Side-chain changes in a nanobody designed against isochorismate lyase

The target is isochorismate lyase from Pseudomonadota, modelled with this sequence: MTATGEVLDLERMRADVARVLDCAPAEIGDDDNLIDLDLDSMRMLGLVLAWGNTGLPLEFSQLAEHTTLRQWWGVVQTLQAAQRA

The starting nanobody, numbered sequentially along the chain rather than by an antibody scheme, is: EVQLVESGGGVVQPGGSLRLSCAASGFTFSDYDMEWVRQAPGKGPEWVSSIFFLYNYTLYADSVKGRFTISRDNSKNTLYLQMNSLRPEDTALYYCARGGGPDGGRSRSRREYSSQGTLVTVSS

Computed backbone of the complex, before any changes:
Amino acid sequence: MTATGEVLDLERMRADVARVLDCAPAEIGDDDNLIDLDLDSMRMLGLVLAWGNTGLPLEFSQLAEHTTLRQWWGVVQTLQAAQRA
Amino acid sequence: EVQLVESGGGVVQPGGSLRLSCAASGFTFSDYDMEWVRQAPGKGPEWVSSIFFLYNYTLYADSVKGRFTISRDNSKNTLYLQMNSLRPEDTALYYCARGGGPDGGRSRSRREYSSQGTLVTVSS
Repeated sequence: MTATGEVLDLERMRADVARVLDCAPAEIGDDDNLIDLDLDSMRMLGLVLAWGNTGLPLEFSQLAEHTTLRQWWGVVQTLQAAQRA
Repeated sequence: EVQLVESGGGVVQPGGSLRLSCAASGFTFSDYDMEWVRQAPGKGPEWVSSIFFLYNYTLYADSVKGRFTISRDNSKNTLYLQMNSLRPEDTALYYCARGGGPDGGRSRSRREYSSQGTLVTVSS
């Protein structure tokens, strides 16, 4: 049940971003510029790999084009909706 | 010792262009994300643009998208910022910073700002 039990939502993504930045989830606002919060390319790749672990066809470029959690959540929502089809 | 030296600033009219350079030494330049940051008089630092060492993706603050272009030449250890369609609000001291690298363990505070910078003044 591992993959089916881990559908991503905004709060899980916030927690994962906070974890890679070594900060509390409350420090990650939906519209905060993640680059200003010291996100770098290696941590971004780590998130792509972790979130793609459930079969989500997430690519690095899809996150790299955006700088906020809200935008990233939009990308993930679109990909997850397509998988249900 | 990491050293970053900016150049190319100057005075330019609104609508003009400038190209900034950042000469890097003391580290393996091609292994690191690189960034441009600016600080206008009386304001805190504002991130402008990044270029990731992974896949060379470029990112821009909304205020400069479509007008500024970040690039790098790894053979010359040099970071560039091409600034077009300059506006008075772009007036600032510009500096480059080294971002994250392959150690990945860099915590939340780890841009290395140059202490010098290069001044850009956009004035008619």

All structures and effects on binding described here are computed rather than measured.

The first candidate carries Y55G, which removes a CDR2 tyrosine that rests against the target's F60. Predicted binding is much weaker, and the starting design remains the parent. No reliable bound arrangement emerges, but the likely cost is the loss of aromatic packing, perhaps compounded by a more flexible loop.

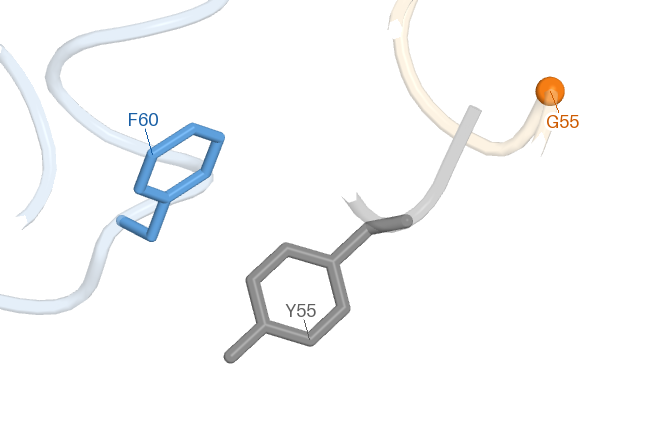
Y55G laid onto the parent's pose near target F60, with the old side chain gray, the new residue orange and the target blue. These views use one predicted model apiece and draw its polar contacts as dashes; the text counts only contacts that most of the models share.

The next candidate is D33T+P102W. The binder's D33, in CDR1, hydrogen bonds to the side chain and backbone of target S41, while P102 grazes target M42. The pair makes predicted binding much weaker. The complex cannot be placed with confidence, so either the loss of aspartate's hydrogen bonds or the bulk of tryptophan could be responsible.

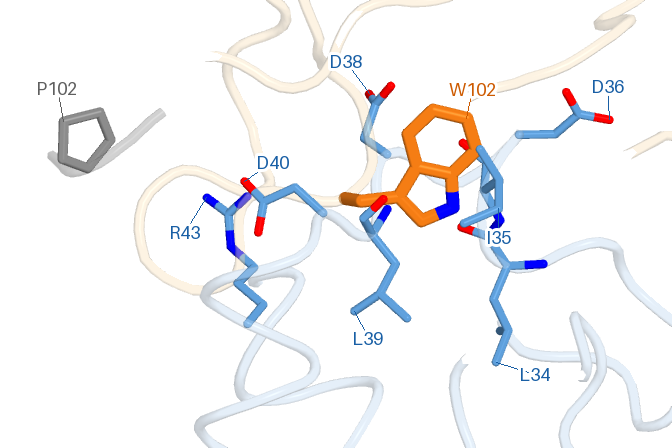
P102W laid onto the parent's pose, with target residues including I35, D36, D38, D40 and R43.

G105I puts a branched hydrophobic side chain on a binder glycine that only brushes target R43. Predicted binding is about the same, and the parent is kept. The isoleucine finds no lasting partner, which suggests that it adds little buried surface.

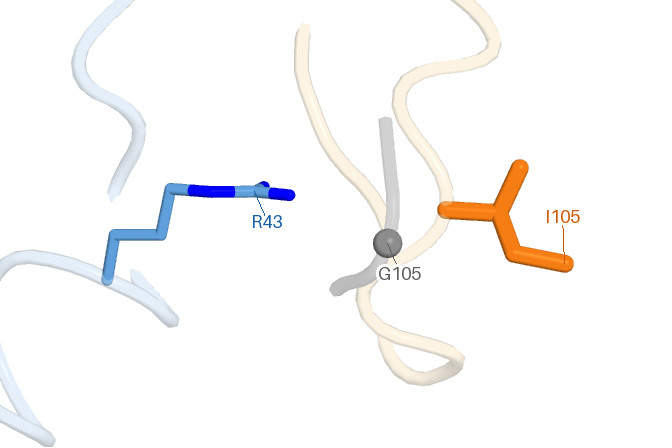
G105I beside target R43.

G105R offers the same glycine, at the fringe of target R43, a long cationic side chain. Again there is no appreciable difference in predicted binding. Although the target has several aspartates at this site, the arginine settles on none of them.

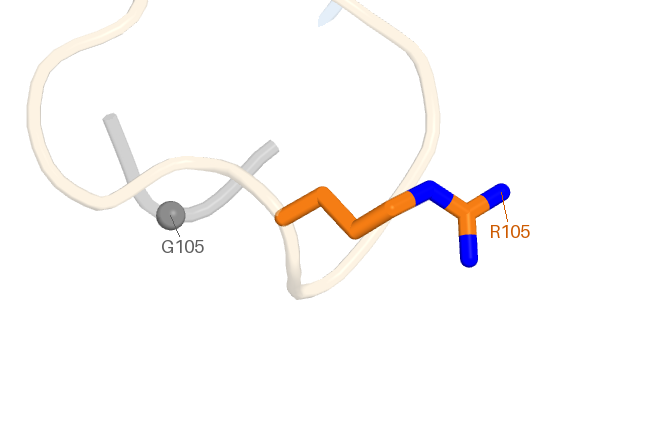
G105R with the parent laid onto the new pose and no target residue near enough to draw.

F52M replaces a CDR2 phenylalanine that lies against target I35, S41, M44 and F60. This candidate is predicted to bind more weakly and is set aside. Methionine keeps M44 and F60 but loses I35 and S41, and a new contact between binder L59 and target E65 does not compensate. A broad, rigid ring probably fills this largely hydrophobic patch better than a flexible chain.

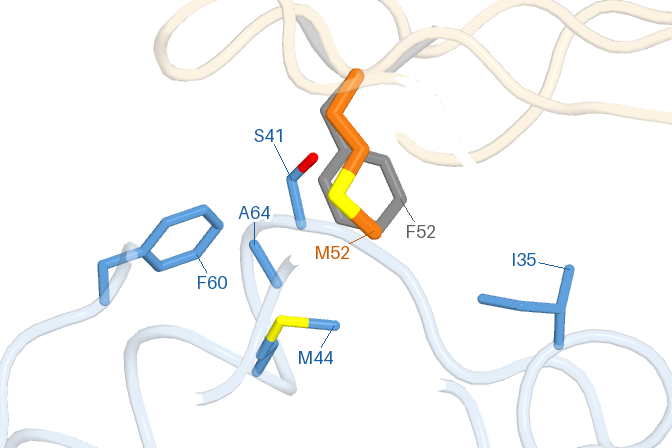
F52M among target I35, S41, M44, F60 and A64.

Y57S+P102I alters a CDR2 tyrosine that covers target F60, S61 and A64, together with the proline at the edge of target M42. Predicted binding is much stronger, and this candidate becomes the parent. S57 and I102 only skim those same target residues, and the gains appear elsewhere. Binder D33 now presses against target S41, binder F53 forms a backbone hydrogen bond to that serine, and binder F52 reaches target A64, although binder L54 leaves target M42. Removing the tyrosine or the proline may let the loops seat better, but neither change is tested alone.

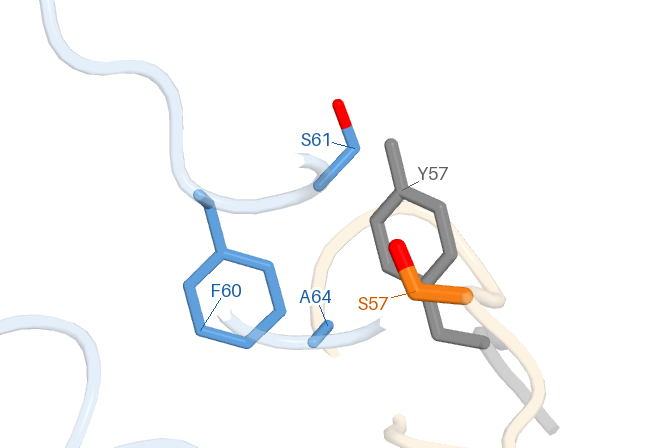
Y57S beside target F60, S61 and A64.

In this parent, F52 contacts target I35, M44, F60 and A64, and R108 forms a salt bridge with target D38. F52Y+R108F changes both, and predicted binding is much weaker. The tyrosine trades target I35 for S41, F108 hardly reaches D38, and the backbone hydrogen bond from binder F53 disappears. The added hydroxyl may displace CDR2, though the lost charge may also contribute.

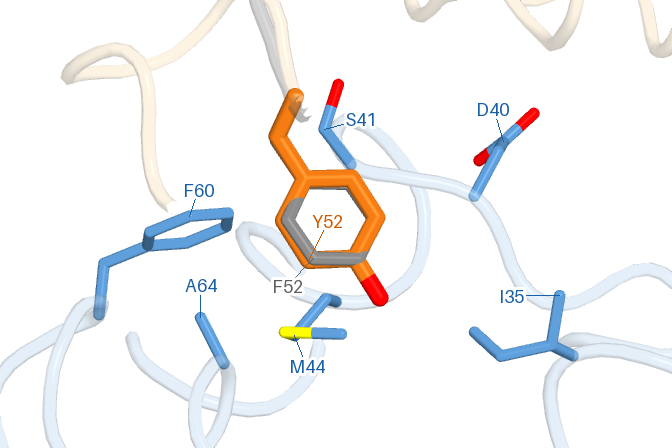
F52Y among target I35, D40, S41, M44, F60 and A64.

R108K+R110K exchanges two binder arginines for lysines. R108 pairs with target D38, while R110 pairs with target D36 and lies against target I35, hydrogen bonding to its backbone. Predicted binding is essentially unchanged, and the arginines stay. Neither lysine holds a persistent contact, so these particular salt bridges seem dispensable, perhaps because positive charge remains near the acidic surface.

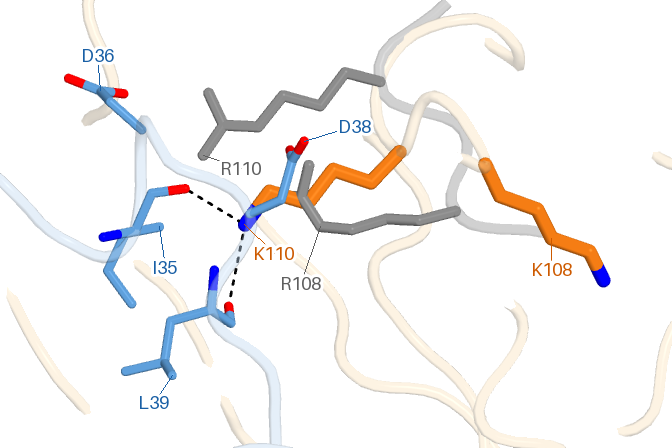
R108K+R110K near target I35, D36, D38 and L39.

F53M+R108E replaces the CDR2 ring that sits on target S41 and M42 and reverses the charge facing target D38. The result is much weaker predicted binding, with no dependable model of the complex. Glutamate could be repelled by the aspartate, and methionine could fit less well than the ring, but the two effects cannot be separated.

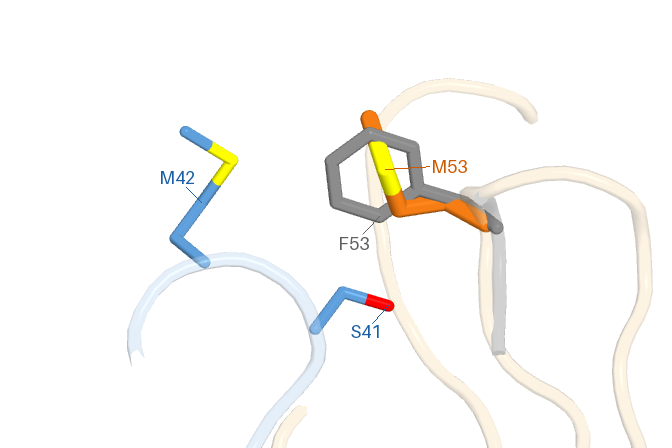
F53M laid onto the parent's pose at target S41 and M42.

F53L changes only that phenylalanine, with its packing on target S41 and M42 and its backbone hydrogen bond to S41. Predicted binding is much weaker here too, and the binder finds no well-defined position. Since leucine is also hydrophobic, the size or flat shape of the ring is probably what matters.

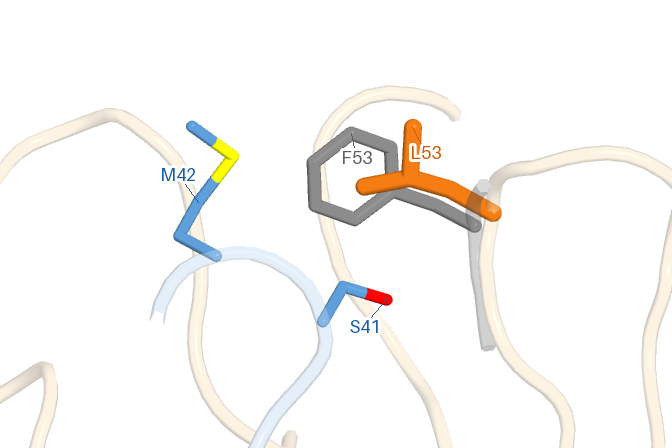
F53L laid onto the parent's pose at target S41 and M42.

F53L+R110G combines the same change beside target S41 and M42 with removal of the arginine that engages target I35 and D36. Once more, predicted binding is much weaker and the bound arrangement is uncertain. F53L suffices for a large loss, so this says little about glycine at 110.

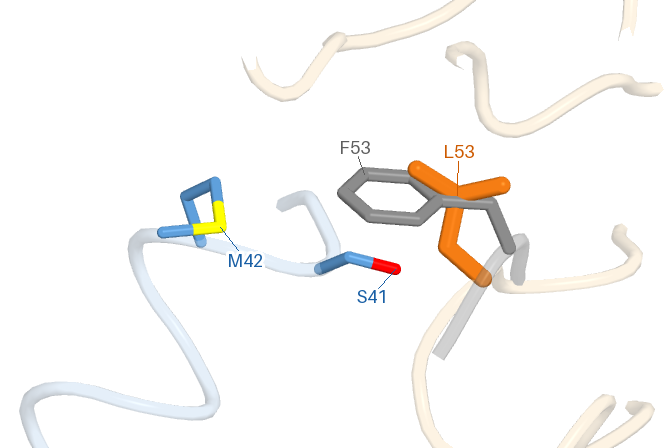
F53L from the double change, laid onto the parent's pose at target S41 and M42.

R111F replaces a binder arginine that paired with target D36 in the starting design but has no stable partner in the present parent. Predicted binding is stronger, and the change is carried forward. F111 makes no regular contact either. Instead, binder G104 gains a backbone hydrogen bond to target R43, and binder R106 gains packing and a salt bridge with target D38. The benefit appears indirect, possibly through a shift in the conformation of this loop.

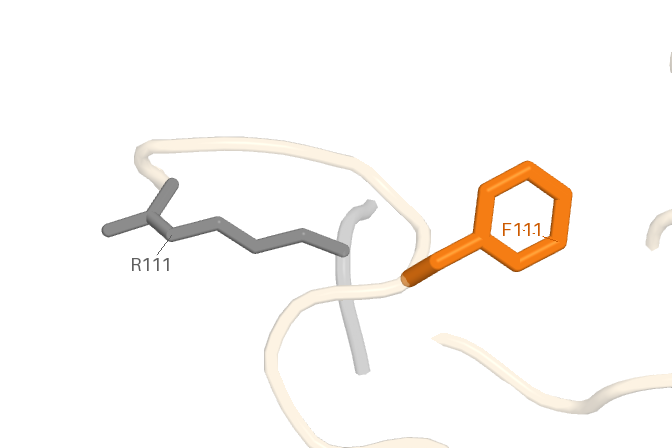
R111F, with no target residue near enough to draw.

Y55F+L59K removes the hydroxyl from the tyrosine on target F60 and replaces a CDR2 leucine that touches target I35, E65, H66 and T67. Relative to the new parent, predicted binding is much weaker. No trustworthy pose is obtained. Burying a lysine against I35 is a plausible penalty, although a role for the hydroxyl cannot be excluded.

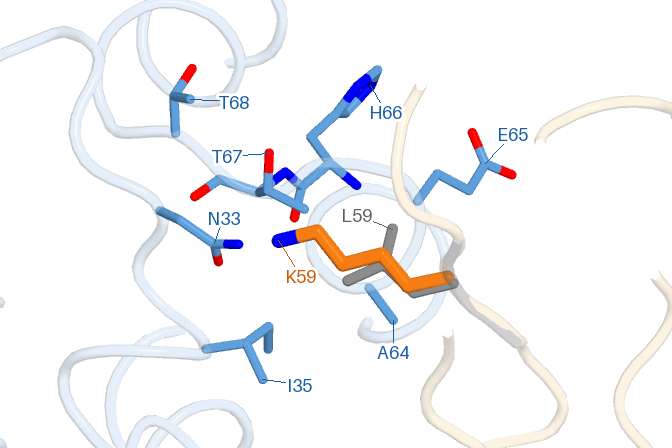
L59K laid onto the parent's pose, with target residues including I35, E65, H66 and T67.

G105N+R110N places asparagines at a glycine now free of steady contacts and at the arginine that holds target D36 and the backbone of target I35. This candidate is predicted to bind much more weakly, and its placement is unresolved. Because position 105 has tolerated other side chains, suspicion falls on the lost charge at 110, though that change is not isolated.

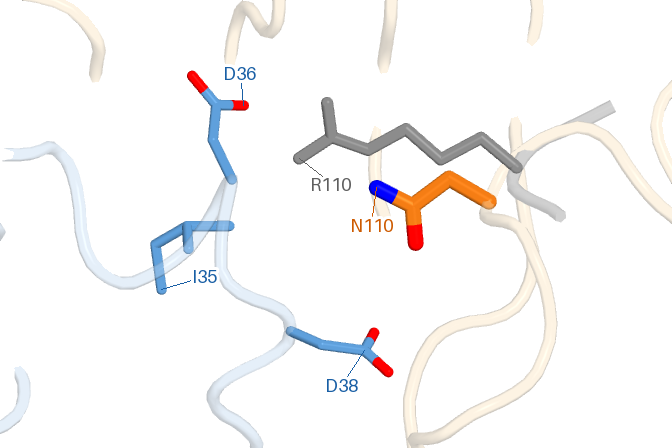
R110N laid onto the parent's pose near target I35, D36 and D38.

G105E introduces a negative charge at the same unengaged binder glycine. Predicted binding stays level, and the parent is retained. Like isoleucine and arginine before it, glutamate makes no sustained contact, consistent with a side chain exposed to solvent.

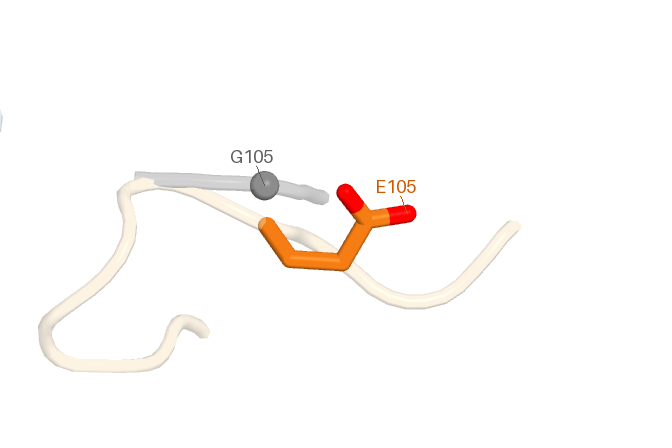
G105E, with no target residue near enough to draw.

L59F enlarges the CDR2 leucine lying against target I35, E65, H66 and T67. The change gives stronger predicted binding and is kept. The ring retains I35 and T67 and exchanges E65 and H66 for the more hydrophobic target M44 and A64. Nearby, binder W47 moves from target T67 to target N33, and binder F52 gives up A64. Better nonpolar packing apparently outweighs new encounters between like charges, which place binder D33 near target D40 and binder E35 near target D38.

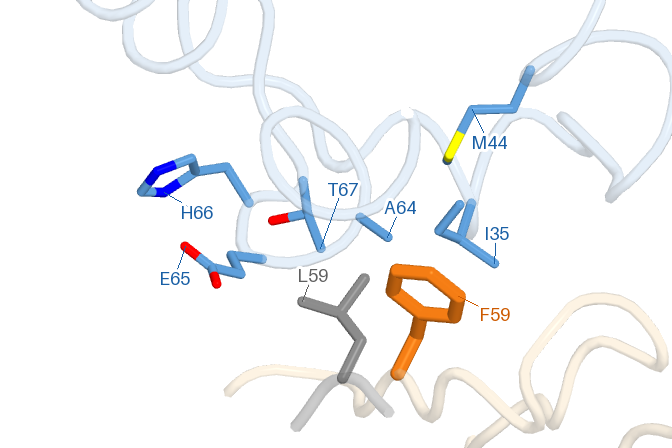
L59F among target I35, M44, A64, E65, H66 and T67.

The best design overall carries Y57S+L59F+P102I+R111F. Its interface is modelled with confidence, and its predicted binding is much stronger than that of the starting nanobody. Its sequence is: EVQLVESGGGVVQPGGSLRLSCAASGFTFSDYDMEWVRQAPGKGPEWVSSIFFLYNSTFYADSVKGRFTISRDNSKNTLYLQMNSLRPEDTALYYCARGGGIDGGRSRSRFEYSSQGTLVTVSS

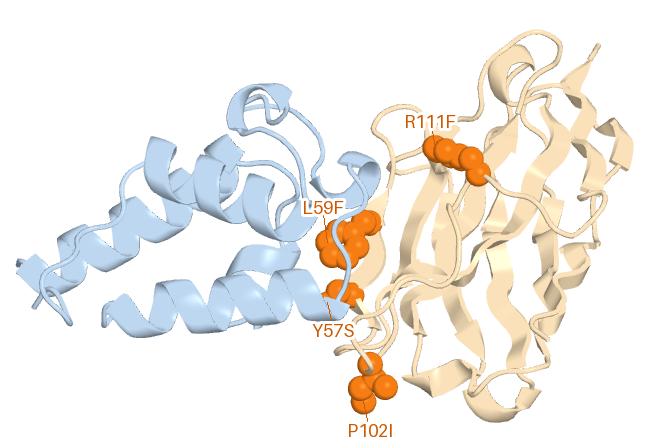
The final complex, with the target pale blue, the binder pale orange and the side chains that differ from the start as orange spheres.

Against this target, the predictions favor an aromatic CDR2 covering the hydrophobic surface formed by target I35, M42, M44, L45, F60 and A64. Phenylalanine is preferred at binder positions 52, 53 and 59, with Y55 retained and L54 and W47 completing the packing. Bulk is not needed everywhere, since a small serine at 57 is favored when paired with isoleucine at 102. Target S41 provides a polar anchor, hydrogen bonded by binder D33 and the backbone of F53.

Beside that patch, the predictions favor positive charge facing target D36, D38 and D40. Binder R106 and R110 supply it, apparently helped by phenylalanine at 111, while position 105 gains nothing from any single change tried. The changes to avoid are aliphatic replacements for the rings at 52 and 53, and glycine at 55. On the less certain evidence of paired changes, it is also best to avoid a hydroxyl at 52, lysine at 59, replacement of D33, tryptophan at 102, and loss of positive charge at 108 or 110.